# Designing a nanobody against a DUF5348 protein

The target is a DUF5348 domain-containing protein from Sphingomonadales.

Target sequence: MTESRPPLRLRGIVRISERGPLLEIEDGPVWRLDTLEDMCVHEGNMVQVEAWQRGPSVLEILWIGPVSQ

Starting nanobody, numbered sequentially along the chain: QVQLVESGGGLVQPGGSLRLSCAASGFISDNSVINWVRQPPGKGLEWVSGILIGDNVPTYADSVEGRFTIIRDNDKKMVYLQMTSLKTEDTAVYYCAKDVRYDLDTGEIDPSSLSEGQGTQVTVSS

Predicted starting complex, target first:
């Protein structure tokens, strides 16, 4: 029986590095975002992300959106 | 400054079970991830499991999902890795570490991001 675990839900700031997009978590890790989507629209913005962790610092993005005030 | 110390390794038969412990000596941010990483004999480090402290959300590598369970205790000072249905390929030194990083130049786990502990040896052999 395979029970689906919930994905991670994280908030952080998107940064674009030479090696690809990153998600910086305040007082937490810096994640590499494993995605085919262009993350430039999010650069410098606080976002909320749903993702699977695929490595100790790698996320596969399911959904990403801006954090509204 | 947080120190993480692993314990609980041992020799088990295939199909057996074992629980590893990771003791923290200080405060860990709710935004942190505690990971288990292992090094099989003659191989590099590989990620096994993680847990996001604030939300208590566990994550697993595909190779261990369904067999291993990462558990955090109520006071947030202990993290466990409950291993079941062990296979010979699970043989490795197991480390716990906070917020493990890849070295962006090599694509390998950055060893400086592991705890200074010795790790705990798990040997699965008949």
């Amino acid at each position: 029986m395979t029970e689906s675990r919930p994905p991670l839900r994280l908030r952080g700031i998107v940064r674009i590095s030479e090696r690809g997009p990153l998600l910086e978590i305040e007082d937490g890790p810096v994640w590499r975002l494993d995605t085919l989507e262009d993350m430039c629209v999010h650069e410098g913005n606080m976002v909320q992300v749903e993702a699977w962790q695929r490595g100790p610092s790698v996320l596969e993005i399911l959904w990403i959106g801006p954090v509204s005030q | 400054q947080v120190q993480l110390v692993e314990s609980g390794g041992g020799l088990v038969q295939p199909g057996g079970s074992l629980r590893l412990s990771c003791a923290a000596s200080g405060f860990i941010s709710d935004n942190s991830v505690i990971n288990w990483v292992r090094q099989p004999p003659g191989k590099g480090l590989e990620w096994v499991s993680g847990i996001l402290i604030g939300d208590n959300v566990p994550t697993y590598a595909d190779s261990v999902e369904g067999r291993f369970t990462i558990i955090r205790d109520n006071d947030k000072k202990m993290v466990y890795l409950q291993m079941t249905s062990l296979k010979t390929e699970d043989t490795a030194v197991y480390y716990c570490a906070k917020d493990v990083r890849y070295d962006l130049d090599t694509g390998e786990i950055d060893p400086s991001s592991l705890s200074e502990g010795q790790g705990t040896q798990v040997t699965v052999s008949s």

Every structure and every effect on binding described here is computed, not measured.

1. Q: True or false: the T59V/Y102F variant binds less tightly than its parent, the starting nanobody. A: True, it is predicted to bind far less tightly. In the parent, binder T59 touches target L8 and hydrogen-bonds to Q53, while binder Y102, in the CDR3 loop, rests against target P56 and V58. Each mutation removes a hydroxyl. Losing the bond to Q53 may matter, but the variant cannot be placed reliably on the target, and neither mutation can be blamed alone.

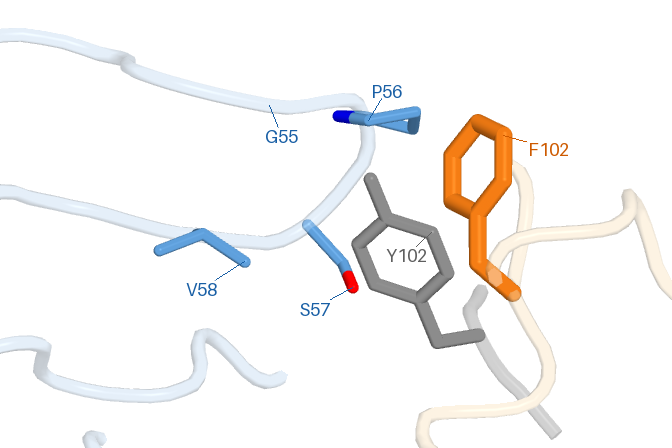
Y102F near target G55, P56, S57 and V58, with the old side chain gray, the new one orange and target residues blue. Each close-up shows one of several predicted models, with close polar atoms joined by dashes; the text follows the consensus of the predictions, so the two can differ.

2. Q: Would you expect V33F to destabilise the complex? A: Yes, the complex is predicted to be less stable. Binder V33, in CDR1, lies against W31 on a target strand. Phenylalanine is also hydrophobic but much larger, so its rigid ring may fit poorly here. The variant's position is too uncertain to confirm that.

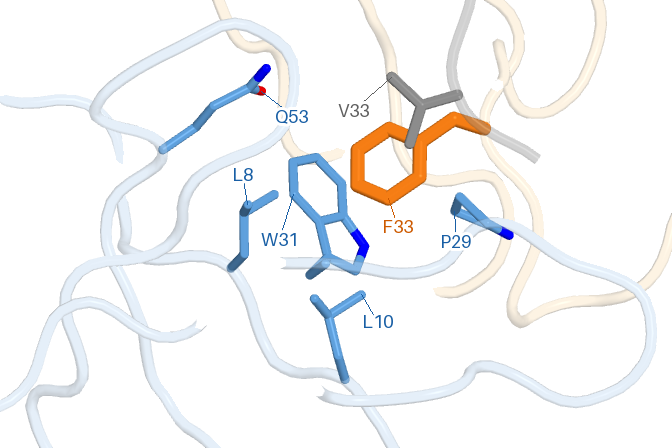
V33F with target L8, L10, P29, W31 and Q53.

3. Q: Does N35S/D99Y outperform the parent at binding? A: No, it is predicted to underperform badly. The binder's framework residue N35 hydrogen-bonds to target Q53, and its D99, in CDR3, sits against target G28 and P29. Serine may be too short for the bond, or tyrosine too large for the space. With both changed and no dependable model of the complex, the cause stays open.

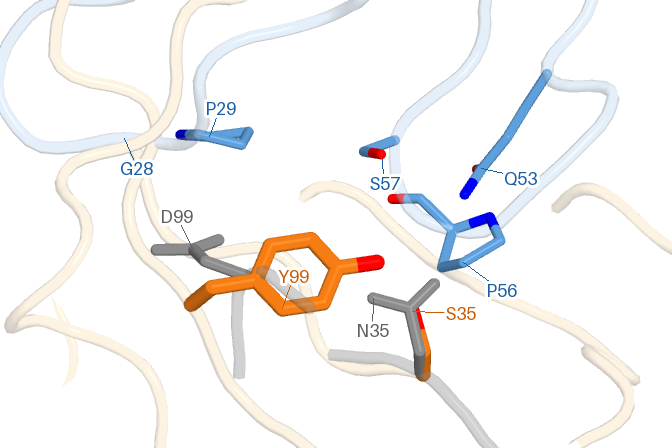
N35S/D99Y laid onto the parent's pose, beside target G28, P29, Q53, P56 and S57.

4. Q: True or false: Y102L binds less tightly than the parent does. A: False; predicted binding is roughly equal. The binder's tyrosine touches target P56 and V58, whereas leucine touches S57, between them. One modest contact seems to stand in for another, and the starting design remains the parent.

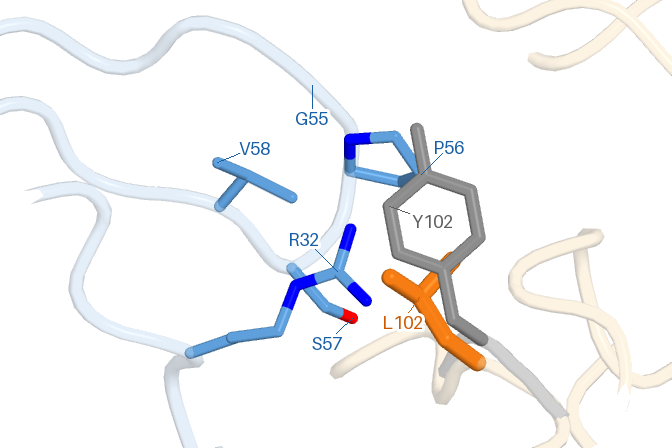
Y102L with target R32, G55, P56, S57 and V58.

5. Q: Would you expect N31Y to destabilise the complex? A: Yes, and the computed loss is large. Binder N31, in CDR1, nestles against target I25 and hydrogen-bonds to the backbone of E26. A small amide suits such a close approach to a loop, and a long aromatic side chain probably cannot reproduce it. No trustworthy arrangement emerges for the variant.

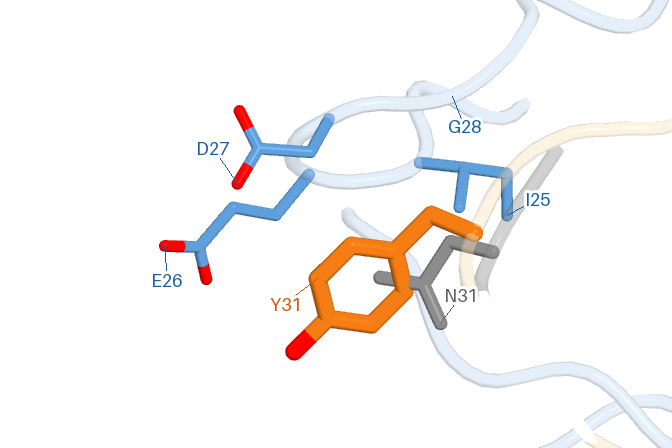
N31Y laid onto the parent's pose, beside target I25, E26, D27 and G28.

6. Q: Does N35L outperform the parent at binding? A: No, they are predicted to perform alike. Binder residue 35 gives up its hydrogen bond to target Q53 and instead touches target P56, while binder V100 loses its own contact with that proline. The new nonpolar contact may roughly repay those losses. The parent is kept.

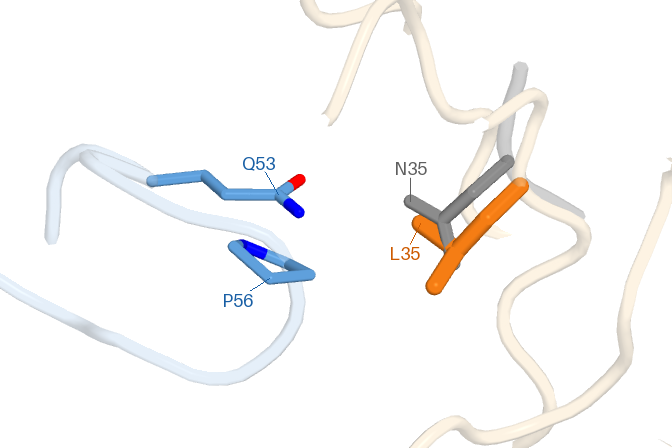
N35L with target Q53 and P56.

7. Q: True or false: V57T binds less tightly than the parent does. A: False; it is predicted to bind more tightly. Binder residue 57, in CDR2, leans on target L8 both before and after. Threonine keeps valine's branched shape while exchanging a methyl for a hydroxyl, which might suit a partly exposed position, but the contacts do not explain the gain. The V57T variant becomes the parent.

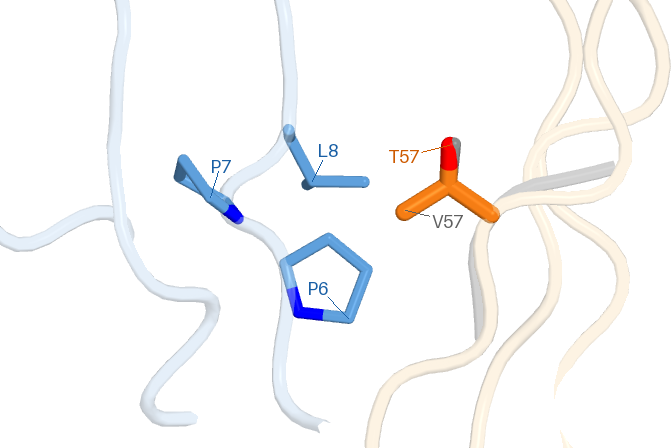
V57T with target P6, P7 and L8.

8. Q: Would you expect V33F to destabilise the complex of this new parent? A: Yes, modelled stability falls. Where valine reaches only target W31, phenylalanine also reaches L8, L10 and P29, and binder Y102 gains contacts with target P56 and S57. However, binder S29 and N35 lose their hydrogen bonds to target D27 and Q53 respectively, and binder W47 parts from target R54. The ring appears to gain local packing by displacing the rest of the interface.

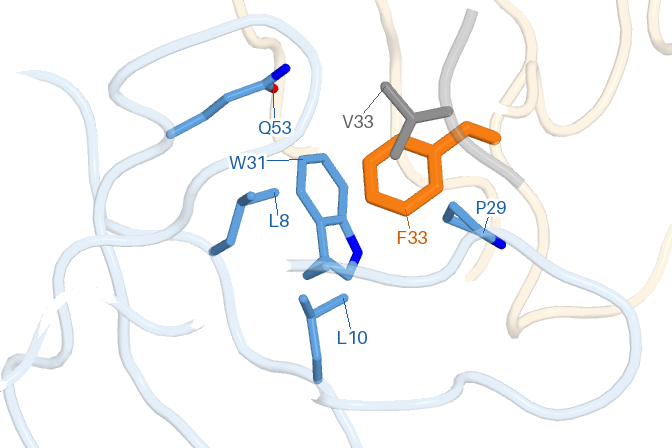
V33F among target L8, L10, P29, W31 and Q53.

9. Q: Does L52Y outperform the parent at binding? A: No, it is expected to underperform. Binder L52, in CDR2, meets L8 and L10 on a target strand, and tyrosine meets the same residues. The contacts alone therefore give no reason for the loss, though this aliphatic patch may suit leucine better than a flat ring with a polar tip.

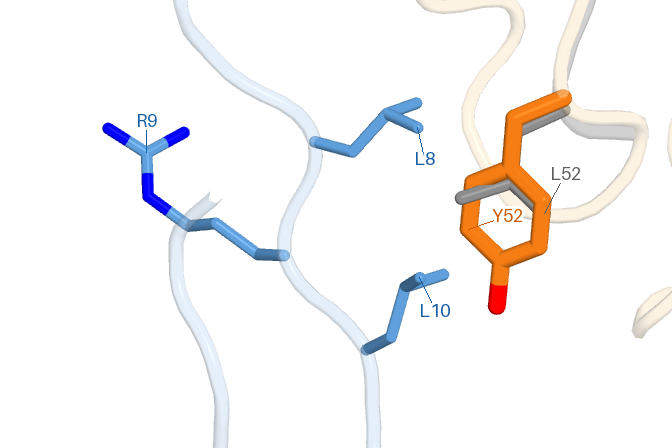
L52Y with target L8, R9 and L10.

10. Q: True or false: V33F/Y102L binds less tightly than the parent does. A: True, predicted binding is weaker. In this parent, binder Y102 hydrogen-bonds to target R32 and, through the backbone, to S57; leucine simply rests against P56 and S57. Binder F33 adds target L8 and P29 to its W31 contact, and binder D105 gains a salt bridge to target R19. Yet binder N35, W47 and L52 lose contacts with target Q53, R54 and L10 respectively. The first two losses also accompany V33F alone, suggesting the same disturbance.

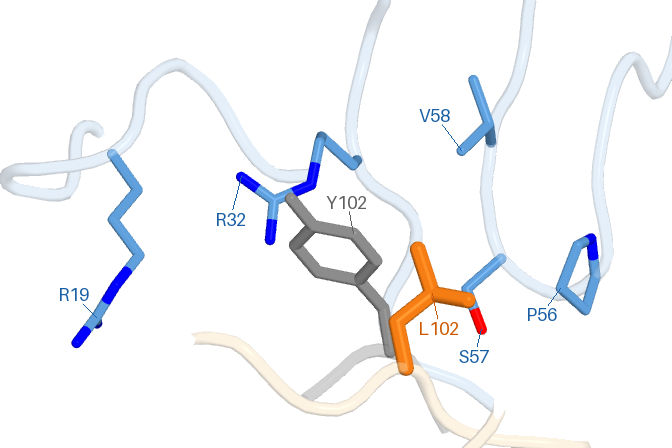
Y102L with target R19, R32, P56, S57 and V58.

11. Q: Would you expect T106Y to destabilise the complex? A: No, the complex is predicted to be stabilised. Binder T106, in CDR3, only grazes target R19, and tyrosine makes no lasting contact with the target. Binder D105 even loses a backbone hydrogen bond to R19. Direct contacts cannot account for the gain, although an effect on the loop's shape is possible. T106Y is carried forward alongside V57T.

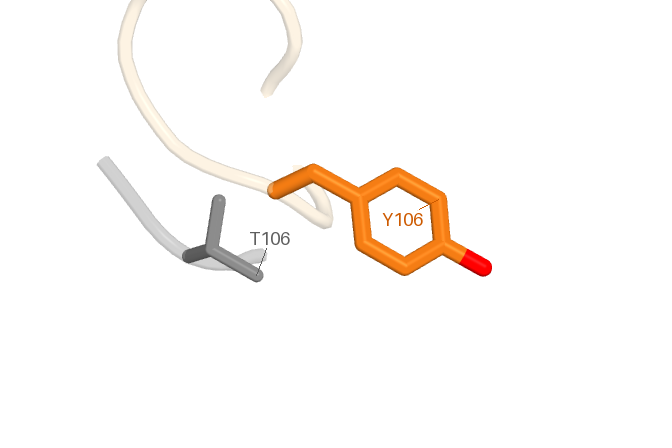
T106Y, with no target residue near enough to be drawn.

12. Q: Does Y102L outperform the V57T/T106Y parent at binding? A: No, it underperforms in the prediction. Binder Y102 now lies against target L22 and R32, and its backbone hydrogen-bonds to that of V30. Leucine touches R32 and S57 but lacks the L22 contact and the backbone bond, and binder L104 stops packing against target R19. A mutation that is neutral in the starting design is costly here, probably because the tyrosine occupies a different site.

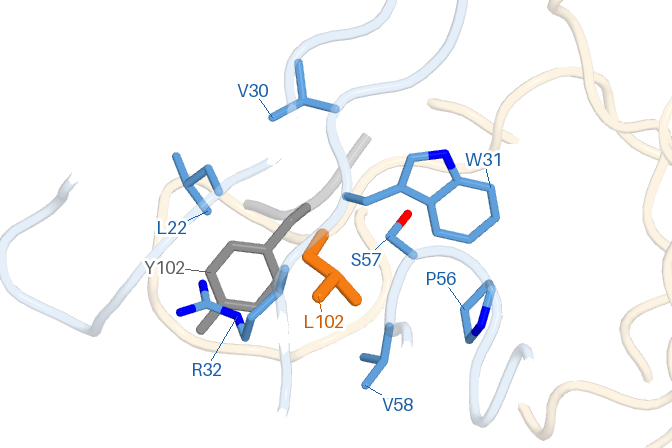
Y102L with target L22, V30, W31, R32, P56, S57 and V58.

13. Q: True or false: V33M/N56G binds less tightly than the parent does. A: False; computed binding is tighter. Binder M33 keeps valine's contact with target W31 and extends to L8 and P29, with no contacts lost elsewhere. Flexible methionine may fill this space more comfortably than phenylalanine. Binder residue 56 has no persistent target contact in either form, but glycine could ease the CDR2 turn, so the credit cannot be assigned. Both mutations join the parent.

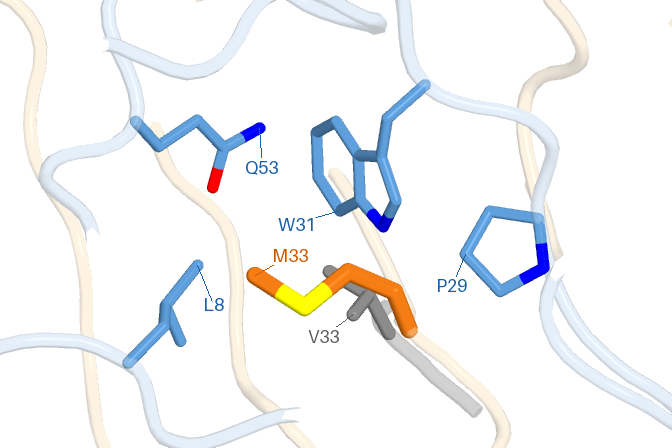
V33M with target L8, P29, W31 and Q53.

14. Q: Would you expect L52D/E108F to destabilise the complex? A: Yes, severe destabilisation is predicted, and the variant has no reliable placement. Aspartate puts a charge where binder L52 meets the hydrophobic L8 and L10 of the target. Binder E108, in CDR3, forms a salt bridge with target R32, touches P56 and V58, and makes a backbone hydrogen bond to S57; phenylalanine cannot keep the salt bridge. Either mutation could plausibly do the damage.

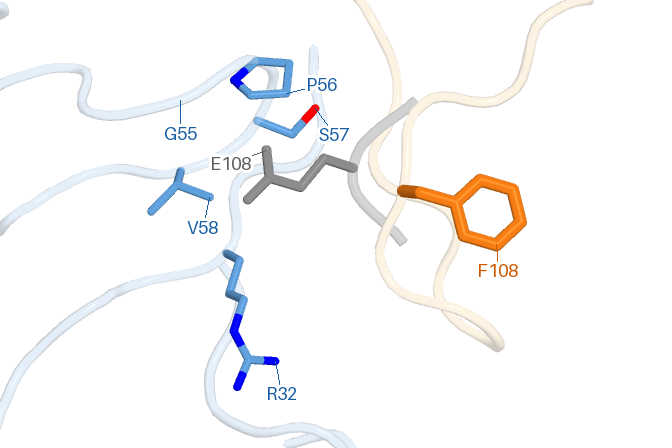
E108F with target R32, G55, P56, S57 and V58.

15. Q: Does D99F/Y102I outperform the parent at binding? A: No, it is predicted to fall far short, and how it would sit is unclear. A large ring replaces binder D99 beside target G28 and P29, while isoleucine replaces the tyrosine lying against target L22 and R32. Like N35S/D99Y, this hints that an aromatic residue is unwelcome at binder position 99, but a second mutation clouds both cases.

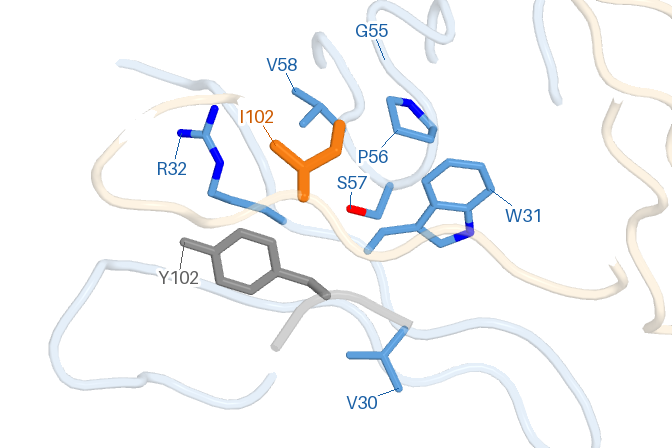
Y102I laid onto the parent's pose, beside target V30 to R32 and G55 to V58.

16. Q: True or false: Y102L binds less tightly than the parent that now carries V33M/N56G. A: True, modelled binding weakens. Leucine again touches target R32 and S57, giving up L22 and the backbone bond to V30. Binder R101 also loses contact with target V30. A new hydrogen bond from binder S29 to the backbone of target D27 apparently does not compensate.

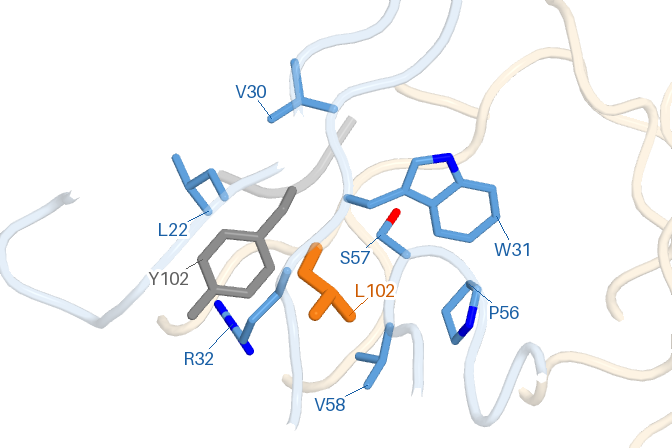
Y102L beside target L22, V30 to R32 and P56 to V58.

17. Q: Would you expect R101T to destabilise the complex? A: Yes, lower stability is predicted. Binder R101, in CDR3, hydrogen-bonds to the backbone of target G28 and lies along V30, whereas the shorter threonine only brushes V30 and S57. Binder E108 also loses its packing against target P56 and V58, although binder S29 gains a bond to target D27. Arginine's reach may help hold the whole loop in place.

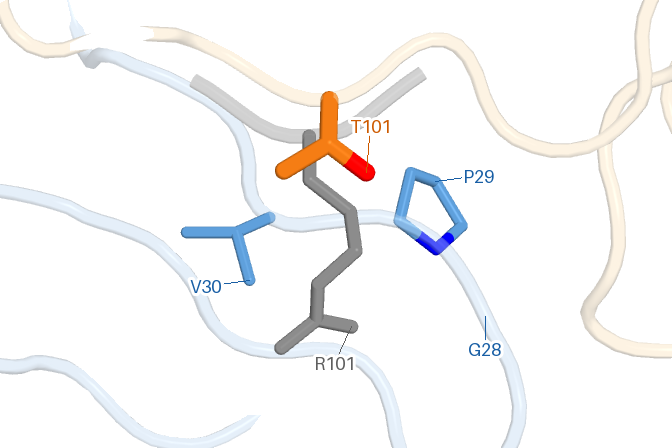
R101T with target G28, P29 and V30.

18. Q: Does S29F outperform the parent at binding? A: No, it is predicted to underperform by a wide margin. Binder S29, in CDR1, makes only a glancing contact with target D27. Phenylalanine finds no steady partner, and binder W47 loses touch with target R54. These small changes hardly explain so large a loss; the bulky ring may disturb the shape of CDR1.

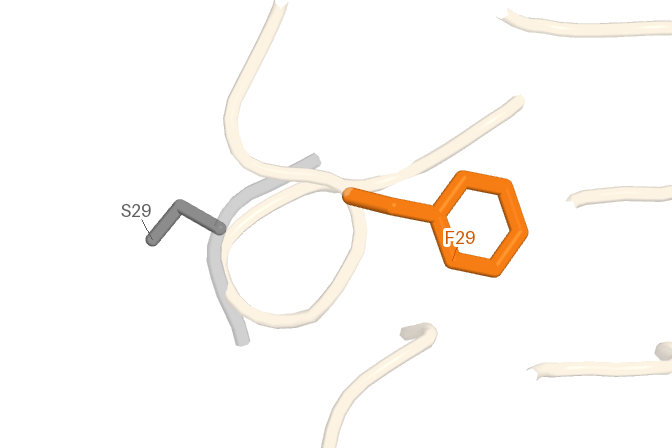
S29F, with the parent laid onto the variant's pose and no target residue near enough to be drawn.

The best design is variant 13, which carries V33M/N56G/V57T/T106Y and is predicted to bind far better than the starting nanobody, through a confidently modelled interface.

Final sequence: QVQLVESGGGLVQPGGSLRLSCAASGFISDNSMINWVRQPPGKGLEWVSGILIGDGTPTYADSVEGRFTIIRDNDKKMVYLQMTSLKTEDTAVYYCAKDVRYDLDYGEIDPSSLSEGQGTQVTVSS

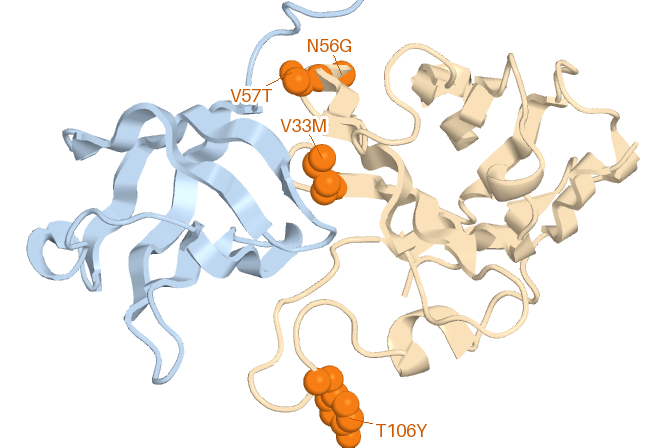
The whole final complex, with the target pale blue, the binder pale orange and side chains that differ from the start as orange spheres.

What, then, does this target want from a binder? The predictions favour aliphatic side chains against its L8, L10, P29 and W31: leucine at binder position 52 and methionine at 33, the latter tested only together with G56. Binder T57 borders this patch, and binder W47 covers target Q53 to P56. Compact polar residues surround them, with binder N31 bonding to the backbone of target E26, and binder T59 and N35 to target Q53, although leucine serves about as well at 35.

In CDR3, the predictions favour the long R101 reaching target G28 and V30, and the aromatic Y102 lying against target L22 and R32. The binder's acidic E108 pairs with target R32, and its Y106 helps without a steady contact.

They disfavour aromatic replacements at binder positions 29, 31, 33 and 52, and shorter side chains at 101 and, in the later parents, 102. Rings at 99 or 108 and a charge at 52 also look unwise, though that evidence comes only from paired mutations. Above all, they favour added packing only when the rest of the interface stays in place.